Exploring the interface between a nanobody and an archaeal DUF211 protein

The target was a DUF211 domain-containing protein from Archaea, with this sequence: MFIASYSKKHDVRHNVYIQRMVIDVLKPREVDIIEFSKALGSVDGINEVTTSVTEVDVKTETVKVTVKGSNIDFNIVMKVIEGYGAVIRSIDEVSVSK

The starting nanobody, numbered sequentially rather than by an antibody scheme, was: QVQLAETGGGLVQPGGARTLSCAASESIDKFSFLGWYRQAPGKPRELVAEIIGDVVTRYGDSLKGRFTISRDNAANTVNLQMNNLAPEDTALYYCNAARFRGGVRQDYWGQGTQVTVSS

Here is the predicted structure of the unmutated complex.
């Protein structure tokens, strides 16, 4: 996979990495919150996952997903979440650092 | 209808190795979950290994390091490499593919392939 001609805008030499994200997720109710969280916790670069239920509906739960780590790749996090049939509604917090 | 076909089972000596392969009738890219499960006589089916979202692998307890799951997009297969096999690994091994649609999990299973580790 090649980085496009604008790779310098996204060049890893800038040394700024995502260390924490808070993501608002609509999760199917039948998806086990523990297994969902373990799957997220299995992502390289993630060291801690906290999943909090904020709202419950007949078919879904709204959960606040907090992931912490050293170099979090949001594209990978998104693929895991969407693989469970869940929908990312918003990214509520992002913490980056050197 | 999705069909999964396992190959690679058979008799193996203790300490031996074996690769199981699962061919799918549809592109494996269509599934969020690709995995291997096993069932020994009189025991419940248990997870051996799975790939989630094409990016994350998980293994059953104590199997990581001996067993490795992978996907081969060119062959459209999901493979399980098993090393250092012991009699306790004797089981019928099933391929699984799954996805969520409208909040409902759709699972597809193969017929299984027997792995027998002689003592």
């Amino acid at each position: 996979m090649f980085i496009a001609s604008y790779s310098k805008k996204h060049d890893v030499r800038h040394n700024v990495y995502i260390q924490r994200m808070v993501i608002d997720v609509l999760k199917p109710r039948e998806v086990d919150i523990i297994e969902f969280s373990k799957a997220l916790g299995s992502v390289d670069g993630i060291n801690e996952v906290t999943t909090s239920v904020t709202e419950v509906d007949v078919k879904t739960e709204t959960v606040k997903v907090t992931v912490k780590g050293s170099n979090i790749d949001f594209n990978i996090v998104m693929k895991v979440i969407e693989g469970y049939g869940a929908v990312i509604r918003s990214i509520d917090e992002v913490s980056v650092s050197k | 209808q999705v069909q999964l076909a396992e190959t690679g089972g058979g008799l193996v000596q203790p300490g031996g190795a074996r690769t199981l392969s699962c061919a799918a009738s549809e592109s494996i890219d269509k599934f969020s979950f690709l995995g291997w499960y096993r069932q020994a006589p009189g025991k419940p089916r248990e997870l051996v290994a799975e790939i989630i979202g094409d990016v994350v692998t998980r293994y059953g307890d104590s199997l990581k390091g001996r067993f490795t799951i992978s996907r081969d997009n060119a062959a459209n297969t999901v493979n399980l490499q098993m090393n250092n096999l012991a009699p306790e690994d004797t089981a019928l091994y099933y391929c699984n593919a799954a996805r969520f649609r409208g909040g409902v999990r759709q699972d597809y299973w193969g017929q299984g392939t027997q792995v027998t580790v002689s003592s």

All the structures and outcomes described here were computed, and none has been tested in the lab.

The first candidate, F33H in the nanobody's CDR1, ranked far below the starting design. F33 had rested against G83 and Y84 on a helix of the target, whereas the histidine version could not be placed on the target with any confidence. Glycine has no side chain, so it leaves an open patch where a flat, nonpolar ring can lie. Histidine is also flat, but it is smaller and more polar, and probably suited that patch poorly. The substitution was dropped.

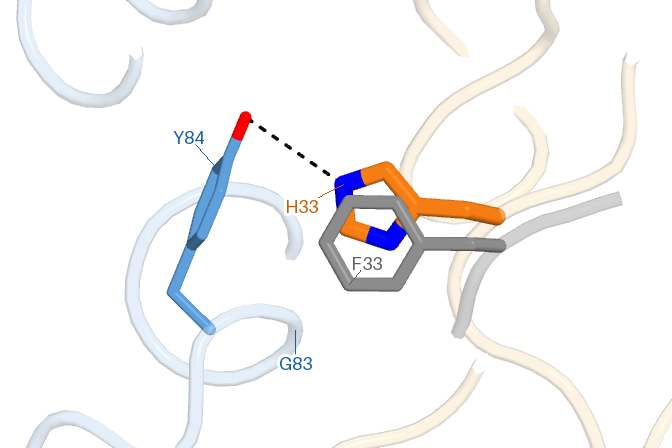
F33H beside target residues G83 and Y84, with the old side chain in gray, the new one in orange and the target's residues in blue. Each close-up shows one of several predicted models, with close polar atoms joined by dashes; the text follows the consensus of the predictions, so the two can differ.

G53I, in CDR2, ranked higher than the starting design. The glycine had only grazed the target's K79, while isoleucine lay against K79, V80 and G83 on the same helix. Nearby in the binder, V55 lost its contact with K79 and V56 lost its contact with V80. The trade was apparently worthwhile, perhaps because a side chain at position 53 covered helix surface that glycine could not reach. This became the best design so far.

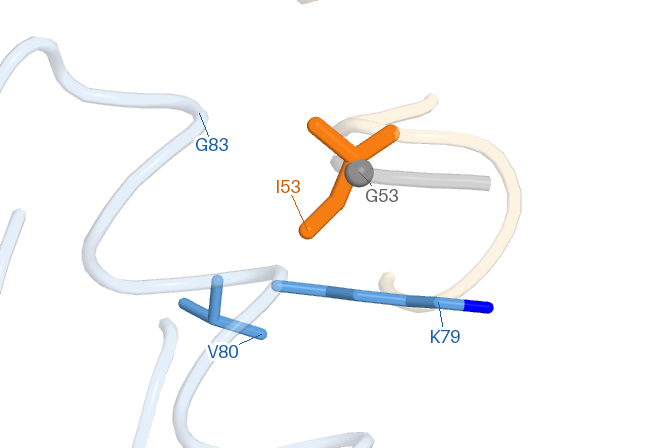
G53I with target residues K79, V80 and G83.

R58G, also in CDR2, was predicted to bind more weakly than the best design so far. The binder's R58 had formed a salt bridge with E35, on another of the target's helices, and glycine made no lasting contact in its place. Losing that pairing of opposite charges is the simplest explanation, though glycine may also have loosened the backbone. R58 stayed.

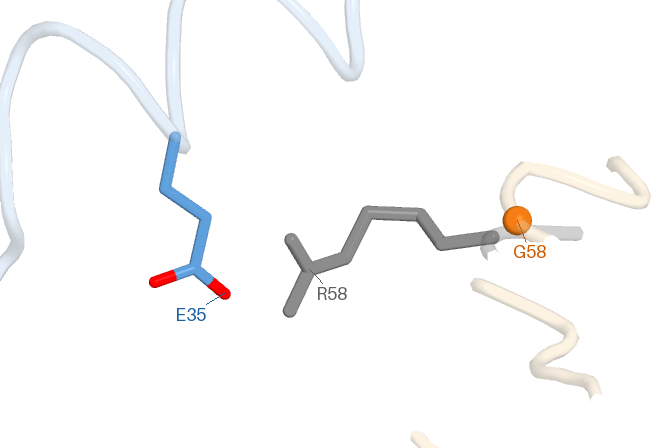
R58G and the target's E35.

With S32R in CDR1, the ranking was essentially unchanged. The serine had touched the target's G83 and made a hydrogen bond to its backbone. Arginine kept the contact without the bond, while elsewhere the binder's I52 reached target A39 and its R58 reached target K38. Either the hydrogen bond was worth little or the new contacts made up for it. The substitution was not carried forward.

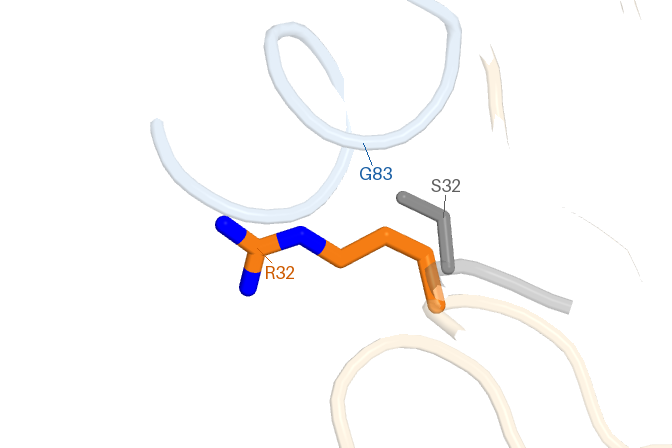
S32R next to the target's G83.

S32L, at the same position, scored far below the best design so far. Where serine had sat against the target's G83, leucine left the complex without a reliable predicted arrangement. Neither added size nor the missing hydrogen bond is enough to account for this, since the larger arginine had been tolerated without that bond. The position may need a polar side chain, or one that can bend away more easily than branched leucine. Serine was retained.

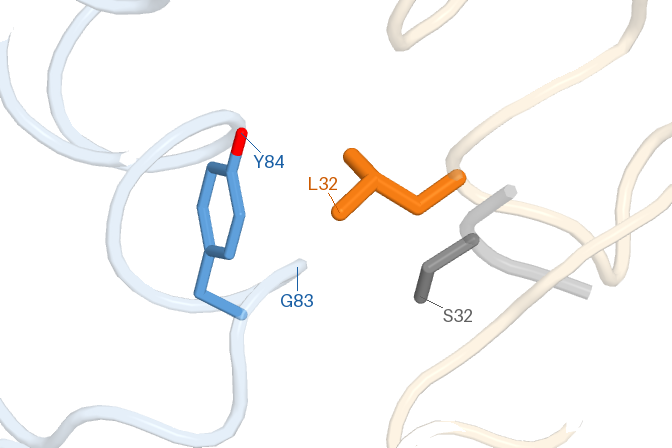
S32L with target residues G83 and Y84.

G103L, in CDR3, was predicted to boost binding by a large margin. The glycine had merely brushed the target's P28 and E30. Leucine settled against P28, K59 and T60, a patch formed by strand and loop residues outside the target's helices. A proline ring, the carbon stem of a lysine and the methyl group of a threonine all offer nonpolar surface, so leucine probably extended the interface by covering an area that had gone largely unused. The new best design so far carried both G53I and G103L.

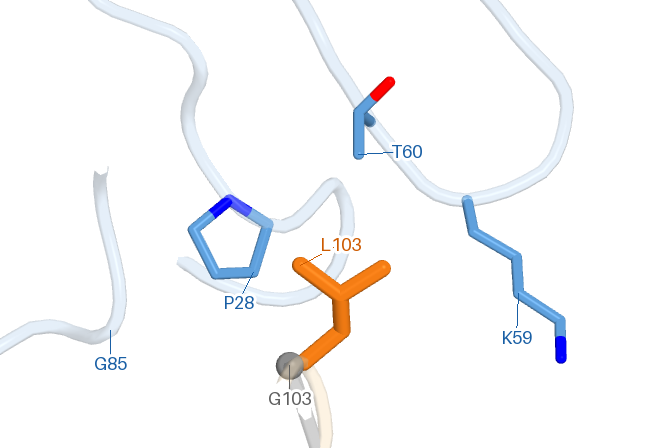
G103L among target residues P28, K59, T60 and G85.

I53S revisited CDR2 and scored above that design. Isoleucine had been lying against the target's K79 and V80. Serine gave up V80, but stayed against K79 and made a hydrogen bond to its backbone. The binder's V55 regained K79, its V56 picked up target V43, and its E50 was no longer close to the like-charged E35 of the target. The smaller residue may have let the loop sit more comfortably, although with so much shifting at once, no single contact could take the credit. Serine replaced isoleucine in the best design so far.

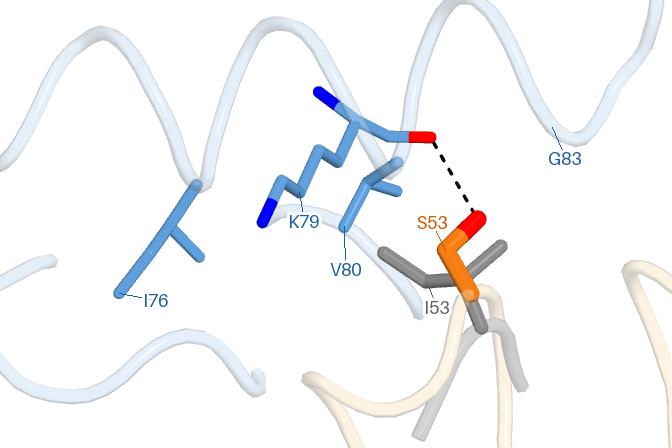
I53S with target residues I76, K79, V80 and G83.

K30S, in CDR1, was computed to be about neutral. Neither the lysine nor the serine kept up any contact with the target, so removing this positive charge had little at the interface to disturb. A residue can belong to a CDR and still take no direct part in recognition. The lysine was left in place.

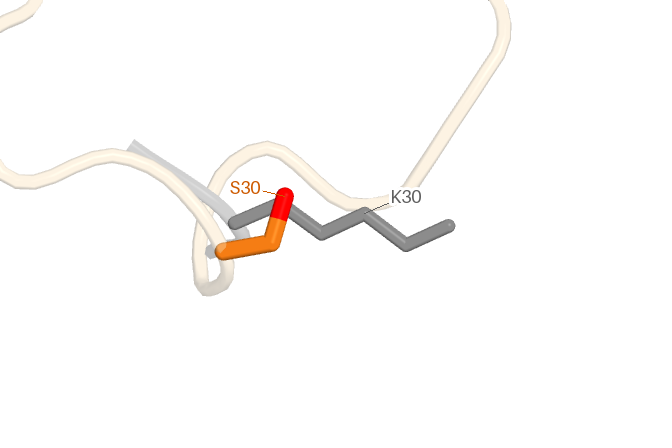
K30S, with no target residue near enough to be drawn.

The candidate with V55W in CDR2 ranked lower than the best design so far. Valine had touched both I76 and K79 on the target's helix. Tryptophan kept only I76, though the binder's S53 gained a contact with target V80. The large, rigid ring system may have been awkward to fit along the helix, and its extra nonpolar surface brought no benefit. It was not adopted.

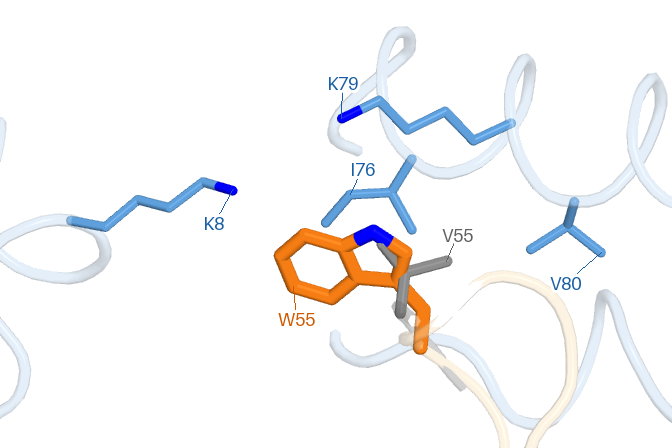
V55W with target residues K8, I76, K79 and V80.

S53V scored about level with the best design so far. Valine lost serine's hydrogen bond to the backbone of target K79, and leaned on K79 and V80 instead. The binder's V55 traded K79 for V80, its V56 lost V43, its R58 packed against E35, and its E50 came close to E35 again. Several of the changes seen with I53S were thus undone at no clear cost, suggesting that neither the hydrogen bond nor the separation of the two glutamates was decisive. The contacts did not explain why valine matched serine when isoleucine had not. S53 stayed.

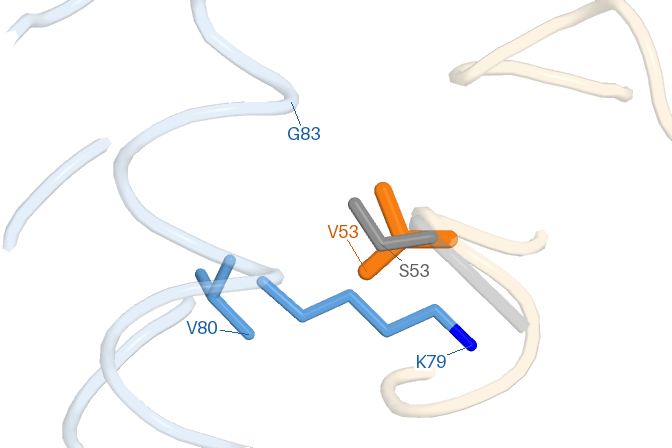
S53V with target residues K79, V80 and G83.

V55S also made no appreciable difference to the ranking. Serine only skimmed the target's I76 and K79, where valine had been in firm contact, so that packing apparently contributed little. Set beside the tryptophan result, this suggested that position 55 was more sensitive to excess bulk than to a loss of nonpolar surface. Valine was kept.

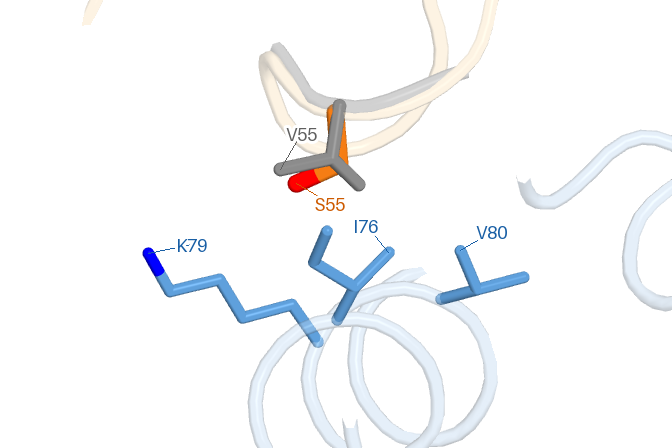
V55S with target residues I76, K79 and V80.

One residue along, V56D was predicted to diminish binding sharply. Valine had nestled against the target's S42 and V43, where a helix gives way to a loop, and the aspartate version had no dependable placement on the target. Aspartate is similar to valine in size, but its charge is costly to take out of water without a partner. That probably made it a poor match for this partly nonpolar spot, and it was discarded.

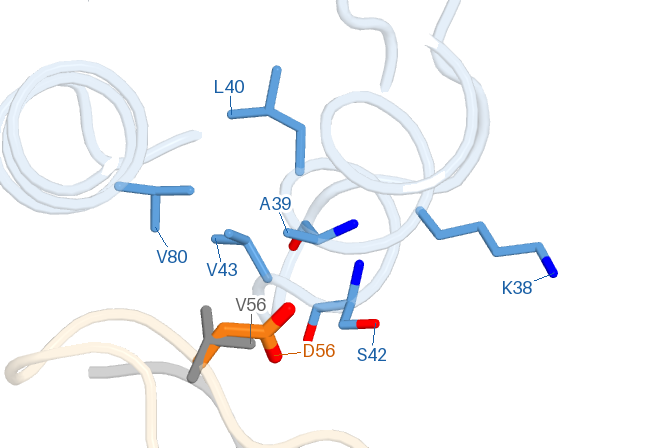
V56D, laid onto the earlier design's pose, with target residues K38, A39, L40, S42, V43 and V80.

F100L, in CDR3, was computed to be strongly unfavorable. The phenylalanine had spanned the target's P28, V31, Y84 and G85, linking the end of a helix to the patch that the binder's L103 also touched. Leucine held on to Y84 alone. Both side chains are hydrophobic, so the difference most likely lay in the reach and flat shape of the ring. F100 was retained.

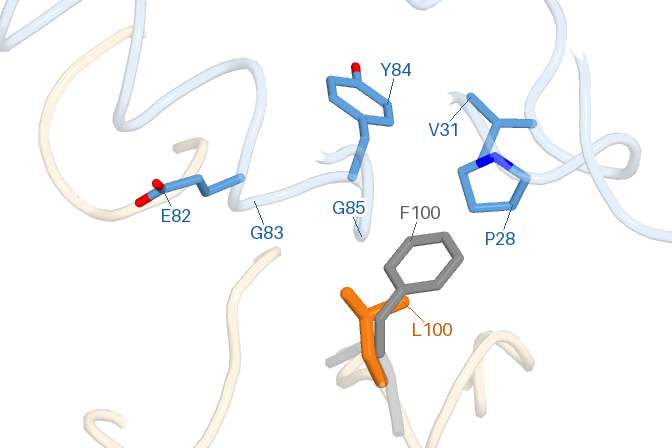
F100L among target residues P28, V31, E82, G83, Y84 and G85.

S53R ranked on a par with the best design so far. Like serine, arginine lay against the target's K79 and made a hydrogen bond to its backbone. It also reached G83, and the binder's R58 gained a contact with target S42. Position 53 evidently had room for a long, charged side chain, perhaps because the tip could point toward water, but the added contacts brought no gain. The design kept its serine.

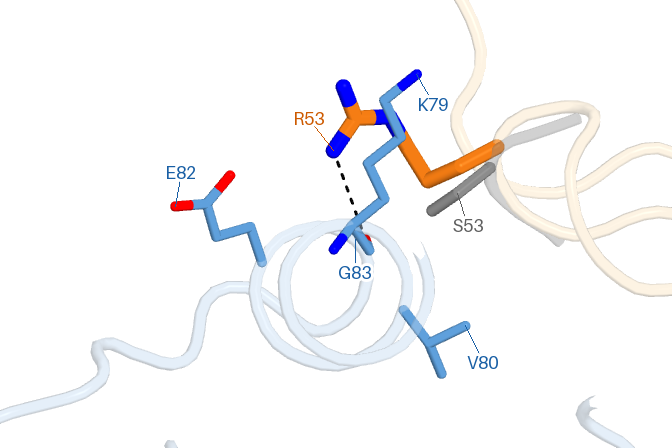
S53R with target residues K79, V80, E82 and G83.

Back in CDR1, F33P ranked much lower than the best design so far. Phenylalanine had covered the target's G83 and Y84, while proline touched only Y84. The rest of the binder adjusted: E50 made a hydrogen bond to Y84 and I52 reached V80 and G83, but V56 lost S42 and L103 lost K59. The new contacts apparently could not replace the aromatic ring, and proline's constrained backbone may have distorted the loop as well. The substitution was set aside.

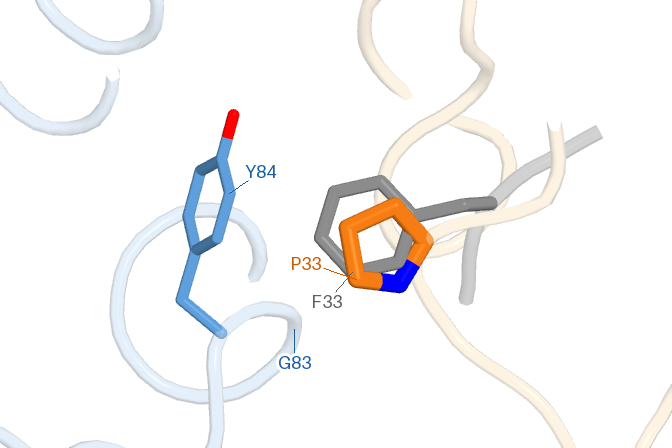
F33P with target residues G83 and Y84.

F33Y scored far below the best design so far, too. Tyrosine adds only a hydroxyl group to the ring that had rested on the target's G83 and Y84, yet the complex could no longer be modelled with confidence. There may have been no room or partner for that hydroxyl. Together with histidine and proline, it pointed to a site that needed both the shape and the wholly nonpolar character of phenylalanine. F33 stayed.

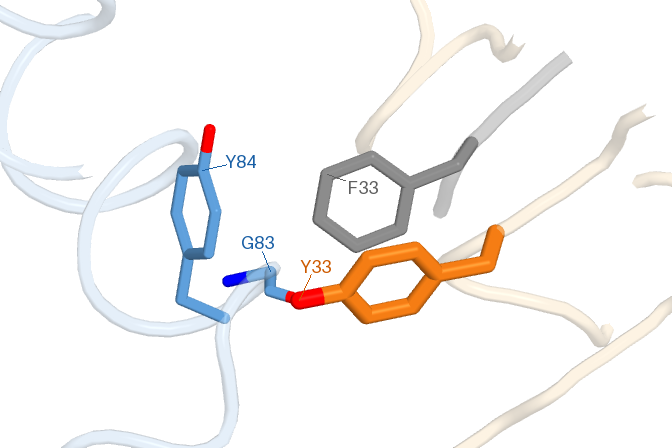
F33Y with target residues G83 and Y84.

The best design overall was the one reached with I53S. It differed from the start by G53S and G103L, ranked far above it, and had a confidently predicted interface. Its sequence was: QVQLAETGGGLVQPGGARTLSCAASESIDKFSFLGWYRQAPGKPRELVAEIISDVVTRYGDSLKGRFTISRDNAANTVNLQMNNLAPEDTALYYCNAARFRGLVRQDYWGQGTQVTVSS

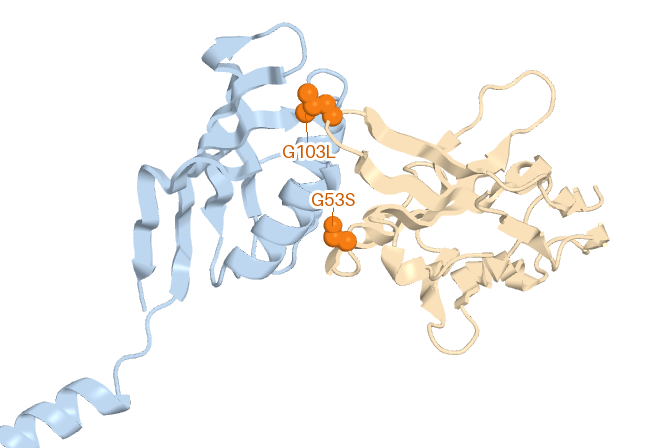
The whole final complex, with the target in pale blue, the binder in pale orange and the side chains that differ from the start as orange spheres.

Against this target, the predictions favored a binder that surrounded G83, Y84 and G85 with phenylalanines at positions 33 and 100, and extended onto P28, K59 and T60 with a nonpolar side chain such as leucine at 103. They also favored a small hydrophobic residue at 56 against the target's S42 and V43, and arginine at 58 to pair with its E35. The binder's I52 lay against Y84 in the final design, but was never varied.

Other binder positions offered more freedom. Serine, valine and arginine did about equally well at 53, beside the target's K79, where isoleucine and glycine had ranked lower. Position 55 accepted valine or serine, position 32 serine or arginine, and position 30 lysine or serine. The predictions argued against leucine at 32, tryptophan at 55, a negative charge at 56 and removing the side chain at 58, and against replacing either interface phenylalanine, even with something as similar as tyrosine at 33 or leucine at 100.